Client: The target is a ubiquitin-like domain-containing protein from Agaricomycetes, possibly just one domain of it. Its sequence is: MGVGEEGEDIKPKLNVNIEYEGQICTMKLKSVTPFAKVFQAAEKRFNKEPGTLKFLFEGQRLRAEMTPAEVAMEDGDTIDAHLEQLGGAHCGQSMAST

My starting nanobody is: QVQLQESGGGLVQAGGSLRLSCTTSGFKSSRRDMSWFRQAPGEEREFVGAISGPSGSTDYADSVKGRFTISRDNAKNTFYLQMNSLKTEDTAVYYCAASFLTSENIGNEGYYDYWGQGTQVTVSS

Structure prediction before any mutation:
């Protein structure tokens, strides 16, 4: 696999922790690798369907296309995973009407 | 959890000097782009100057170049705006801001995700 052309060859991989309800999953990735890969790994590790977790770093929501470099993430930093808040929202019909 | 707090505002005579401070917590501000913006009553918020997190490079609005200097003390998580040769036109509420992303136009207020409450600077003639 290593065929990917990274945007830059600045390449120490980062250890990124993802924490969900006290459980921690650690992943190594290049600083230019989109968080989509991190989200997929976390969803598998915590047994969650895609789209059921939100991921926060320093109080801000991460998007799948963002990278560790873009948010100045450093080795050993932690992403906080939480369930998406669907809360008191109505089931299906309310979401469809929006 | 994430906070930016400005201090050092006040009343000063034209030609005088004032130093604003922005103390941050809840993130590692040394790796963030930090900026000062200002807003006078009835005006749009205006870029004053910024410092790049990693490189320490600074940039300033044309209206303040040569008079204002941004600096930082990473050990204290504090950023400063030294304002010299103040003019009545500098009267405004001054805001400290920090980016979440590292690769955008630092002069655009939409680039910044963390904001302080603002501190009033009033320059009397």
């Amino acid at each position: 696999m290593g065929v990917g052309e990274e945007g830059e060859d600045i390449k120490p991989k980062l250890n990124v922790n993802i924490e969900y309800e006290g459980q921690i999953c650690t992943m190594k990735l290049k600083s230019v690798t989109p968080f989509a890969k991190v989200f997929q790994a976390a969803e598998k590790r915590f047994n969650k369907e895609p789209g059921t977790l939100k991921f926060l770093f320093e109080g801000q929501r991460l998007r799948a296309e963002m990278t560790p470099a873009e948010v100045a993430m450093e080795d050993g930093d932690t992403i906080d995973a939480h369930l998406e808040q669907l809360g008191g929202a109505h089931c299906g019909q309310s979401m469809a009407s929006t | 959890q994430v906070q930016l707090q400005e201090s050092g505002g006040g009343l000063v005579q034209a030609g005088g000097s004032l130093r604003l401070s922005c103390t941050t917590s809840g993130f590692k501000s040394s790796r963030r782009d930090m900026s000062w913006f200002r807003q006078a009553p009835g005006e749009e918020r205006e870029f004053v100057g910024a410092i790049s997190g990693p490189s320490g490079s600074t940039d300033y609005a044309d209206s303040v170049k040569g008079r204002f200097t941004i600096s930082r003390d990473n050990a204290k998580n504090t950023f400063y705006l030294q304002m010299n040769s103040l003019k009545t036109e500098d009267t405004a509420v001054y805001y400290c801001a920090a980016s979440f992303l590292t690769s955008e136009n630092i002069g655009n207020e939409g680039y910044y995700d963390y904001w302080g409450q603002g501190t009033q600077v009033t320059v009397s003639s």

Where does it sit?

Consultant: On a largely acidic patch of the target: the loop from Phe57 to Leu62, Met66, the helical stretch Ala69 to Val71, and loop residues Ala72, Glu74 and Asp77. Numbering is sequential along each chain. Every structure and binding effect here is computed, not measured.

Client: The first variant combines F100L and D113R in CDR3. Phe100 rests against the target's Phe57, Gln60, Leu62 and Val71, while Asp113 grazes Gln60. Does the pair help or hurt?

Consultant: It hurts predicted binding, and no reliable pose emerges. Leucine may fill the ring's mostly hydrophobic seat poorly, but the charge reversal could also contribute.

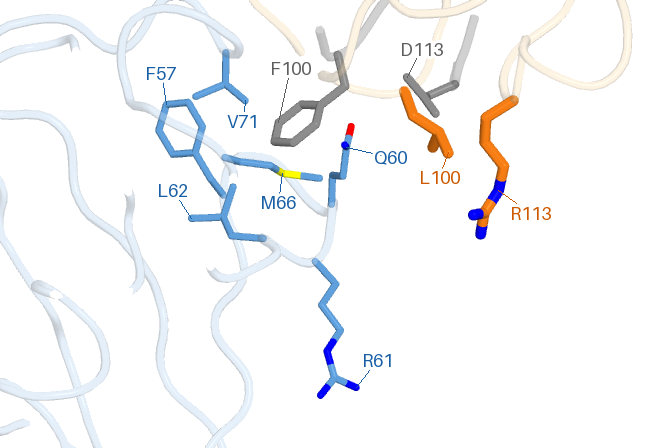
F100L and D113R, with old side chains gray, new ones orange, and target residues, including Phe57, Gln60, Leu62 and Val71, blue. Only one of the repeated predictions is pictured each time, with dashes for its possible hydrogen bonds; the text goes by what most predictions agree on, which may be fewer bonds.

Client: In CDR1, Arg32 forms a salt bridge with the target's Glu58 and a hydrogen bond to its Val71 backbone. Is R32Y predicted to improve on the parent sequence, our best so far?

Consultant: No, a step backward, with no dependable pose. Tyrosine lacks the positive charge that probably holds Glu58.

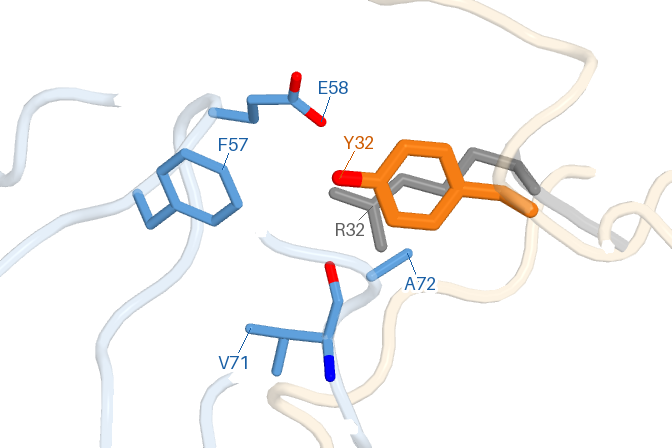
R32Y overlaid on the parent's pose, near target Glu58 and Val71.

Client: And R32N, replacing that same bridging arginine: good idea or bad idea?

Consultant: Bad idea; predicted binding drops and the placement is uncertain. Asparagine can form hydrogen bonds, but it is neutral and probably too short to reach both partners.

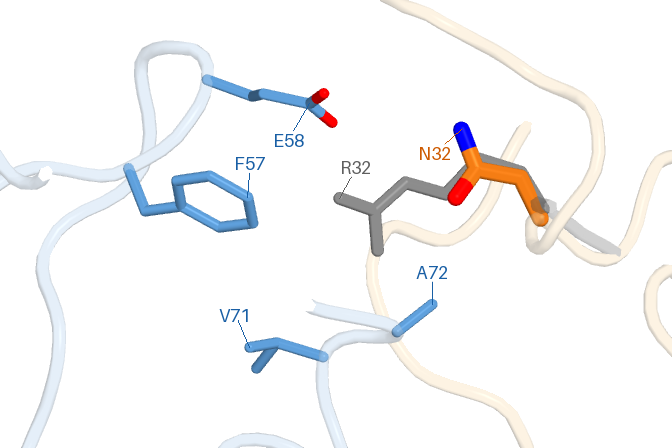
R32N overlaid on the parent's pose, near target Glu58 and Val71.

Client: Next are D33N and T102L. Asp33 in CDR1 has no steady contact. Thr102 in CDR3 hydrogen-bonds to the backbone of target Ala69 and Glu70 and leans on Glu70 and Ala72. Help or hurt?

Consultant: They help in the prediction, and both enter the parent sequence. Leu102 keeps a backbone-to-backbone bond with Glu70 and touches Ala72, but gives up threonine's other contacts; the binder's Arg31 also leaves Ala72. Leucine may suit that small nonpolar neighbor, or removing a negative charge may suit the acidic site. Neither replacement can take sole credit.

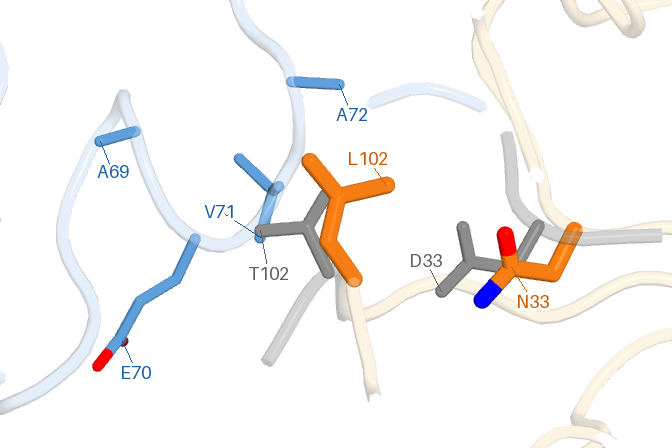
T102L and D33N, with target Ala69, Glu70, Val71 and Ala72.

Client: Phe27 in CDR1 lies against target Glu58, and Leu101 in CDR3 against target Glu70. Is F27K with L101N expected to be an improvement?

Consultant: No, a large step backward, without a trustworthy pose. Both swap a hydrophobic side chain for a polar one, so lost packing at either position could be responsible.

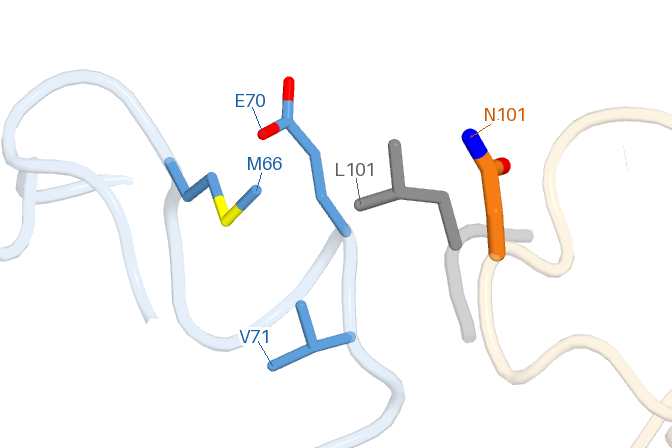
L101N overlaid on the parent's pose, near target Met66, Glu70 and Val71.

Client: Tyr114 in CDR3 hydrogen-bonds to the target's Glu58 backbone and touches its Gln60. Y114W: good idea or bad?

Consultant: Neither, really. Predicted binding holds steady, and tyrosine stays. Tryptophan keeps the Gln60 contact without the hydrogen bond, suggesting that an aromatic ring does much of the job.

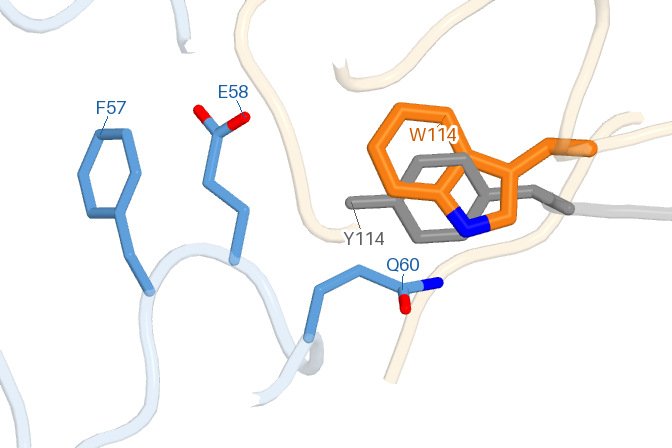
Y114W beside target Phe57, Glu58 and Gln60.

Client: The binder's Leu102 has its backbone bond to target Glu70 and its contact with Ala72. Does L102F help or hurt?

Consultant: It hurts predicted binding badly, leaving no clear pose. A position that accepts threonine and leucine may lack room for a rigid ring.

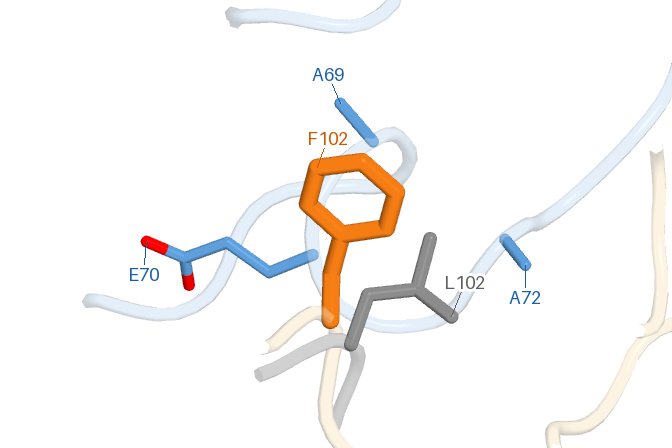
L102F beside target Ala69, Glu70 and Ala72.

Client: Arg31 in CDR1 forms salt bridges with target Glu58, Glu74 and Asp77, while its neighbor Arg32 holds Glu58 and the Val71 backbone. Is R31T with R32S a predicted improvement?

Consultant: No, a major setback, and the pose is unresolved. Short, neutral side chains cannot make those salt bridges, which likely explains it, though each replacement's share is unknown.

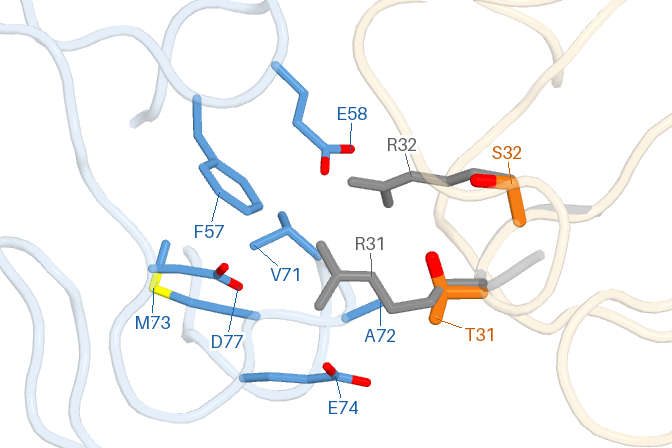
R31T and R32S overlaid on the parent's pose, near target Glu58, Val71, Glu74 and Asp77.

Client: What about L101R, where the binder's leucine rests on target Glu70: good idea or bad?

Consultant: Neither; modelled binding is about level, so leucine stays. Arg101 gains a salt bridge to Glu70 but sits near the target's Arg63, and the repulsion may cancel the attraction.

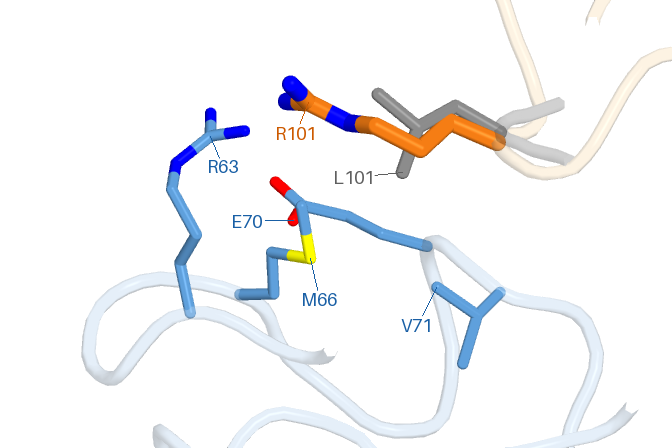
L101R beside target Arg63, Met66, Glu70 and Val71.

Client: Glu104 in CDR3 has no lasting contact with the target. Does E104D help or hurt?

Consultant: Neither, by prediction, and it is not kept. Aspartate carries the same charge and likewise finds no steady partner.

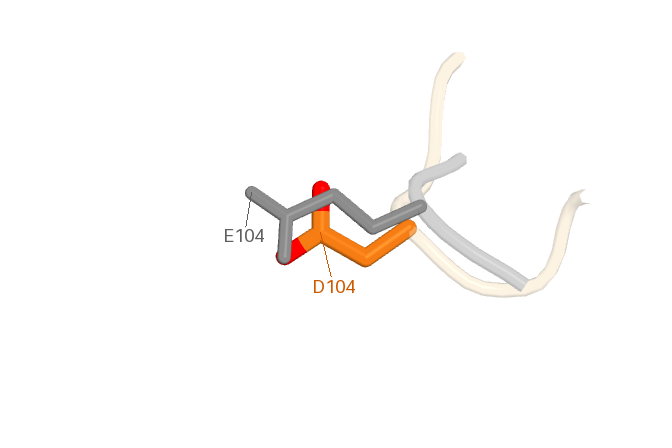
E104D, with no target residue close enough to draw.

Client: Now R32Q with L101I. The binder's Arg32 holds target Glu58 and Val71, and its Leu101 touches target Glu70. Is this variant predicted to beat the parent sequence?

Consultant: No, it falls far behind, with no reliable placement. Losing arginine's charge fits the earlier results at position 32, although isoleucine's branching may add to the cost.

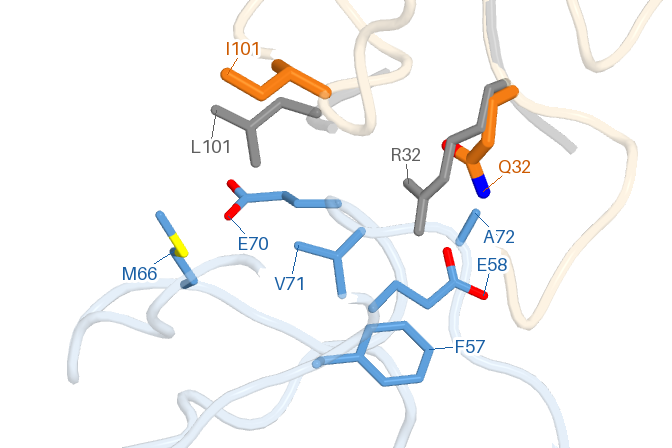
L101I and R32Q overlaid on the parent's pose, near target Glu58, Met66, Glu70 and Val71.

Client: F100K replaces the binder's ring nestled among target Phe57, Gln60, Leu62 and Val71. Good idea or bad?

Consultant: Bad idea; computed binding drops sharply, and no convincing pose remains. Burying a charge among mostly nonpolar residues is probably costly. Together with the earlier leucine variant, this suggests that the site prefers a large ring.

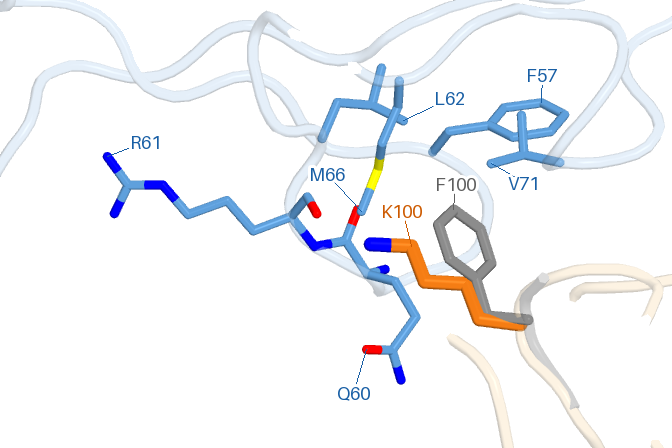
F100K overlaid on the parent's pose, near target Phe57, Gln60, Leu62 and Val71.

Client: Neither Ser55 in CDR2 nor Glu104 in CDR3 touches the target consistently. Do S55D and E104P help or hurt?

Consultant: Neither; predicted binding is much the same, and the parent sequence stands. The new residues make no steady contacts either, and the net charge is unchanged.

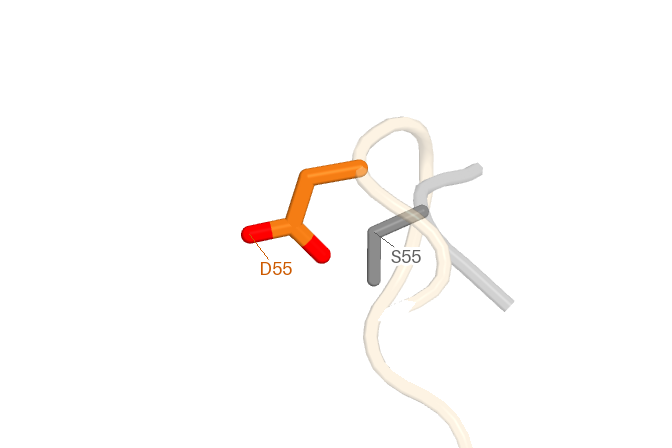
S55D, with no target residue close enough to draw.

Client: Ser99 in CDR3 also lacks a steady contact. Is S99Q expected to improve on the parent sequence?

Consultant: Yes, an improvement, and it is carried forward. Gln99 has no stable partner on the target, and the binder's Leu102 loses its contact with target Ala72, so the contacts do not explain the gain.

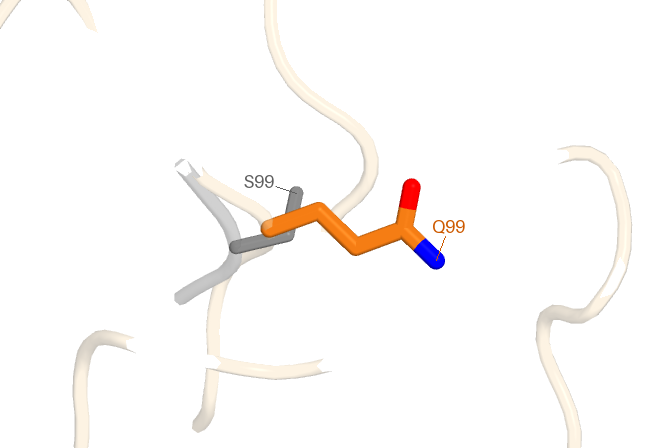
S99Q, with no target residue near enough to show.

Client: Pro54 in CDR2 has no regular contact, while the binder's Leu101 now rests on target Met66 and Glu70. P54R with L101V: good idea or bad?

Consultant: Good idea; predicted affinity rises, and both are kept. Arg54 makes no steady contact, Val101 only brushes target Met66, Glu70 and Val71, and the binder's Leu102 regains Ala72. Added positive charge may attract the acidic surface from a distance, or the smaller valine may let CDR3 settle. This variant cannot separate the two.

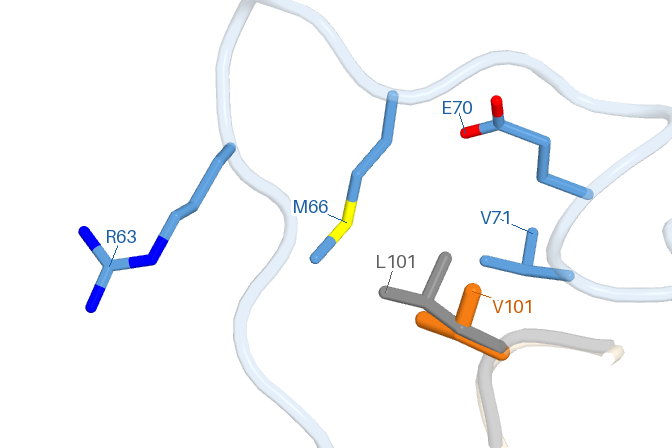
L101V beside target Arg63, Met66, Glu70 and Val71.

Client: The binder's Arg31 now pairs with target Glu74, and its Arg32 engages target Glu58, Val71 and Ala72. Do R31Q and R32G help or hurt?

Consultant: They hurt predicted binding severely, and the pose is uncertain. The likely cause is again the loss of salt bridges, and glycine may also loosen the loop.

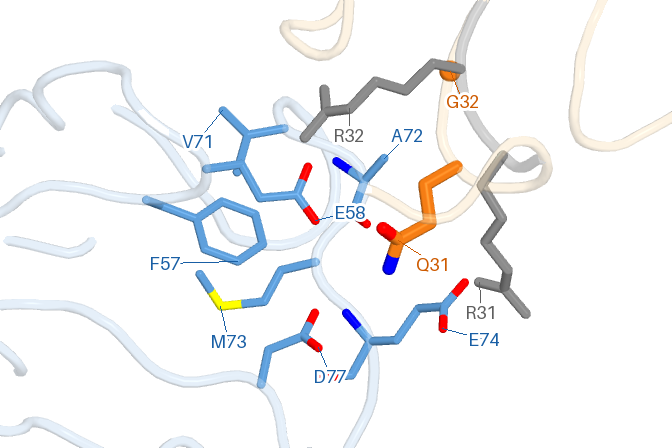
R31Q and R32G overlaid on the parent's pose, near target Glu58, Val71, Ala72 and Glu74.

Client: Which design comes out best overall?

Consultant: The one carrying D33N, P54R, S99Q, L101V and T102L: QVQLQESGGGLVQAGGSLRLSCTTSGFKSSRRNMSWFRQAPGEEREFVGAISGRSGSTDYADSVKGRFTISRDNAKNTFYLQMNSLKTEDTAVYYCAAQFVLSENIGNEGYYDYWGQGTQVTVSS

Its predicted binding is far better than the starting nanobody's, with moderate confidence in the modelled interface.

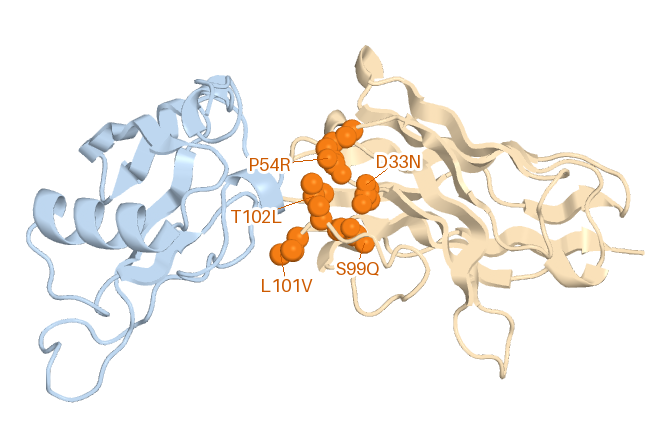
The final complex, with the target pale blue, the binder pale orange, and side chains that differ from the start as orange spheres.

Client: So what does this target want from a binder?

Consultant: The predictions favor an aromatic anchor with positive charge nearby. The binder's Phe100 sits among target Phe57, Gln60, Leu62, Met66 and Val71. Position 32 favors arginine, which reaches both target Glu58 and the Val71 backbone. Arg31 pairs with target Glu74, though it is only ever replaced alongside Arg32, so its own weight is uncertain.

Around that core, the binder's Phe27, Lys28 and Tyr114 all meet target Glu58, and position 114 also accepts tryptophan. Position 102 bonds through its backbone to target Glu70 and appears to suit a medium-sized side chain such as leucine. Position 101 accommodates leucine, arginine or, alongside P54R, valine. Positions without steady contacts deserve attention too, since every predicted gain includes one, although only Gln99 is shown to help alone.

The predictions argue against removing the CDR1 arginines, putting lysine at 100, placing a bulky ring at 102, or making positions 27 and 101 polar together.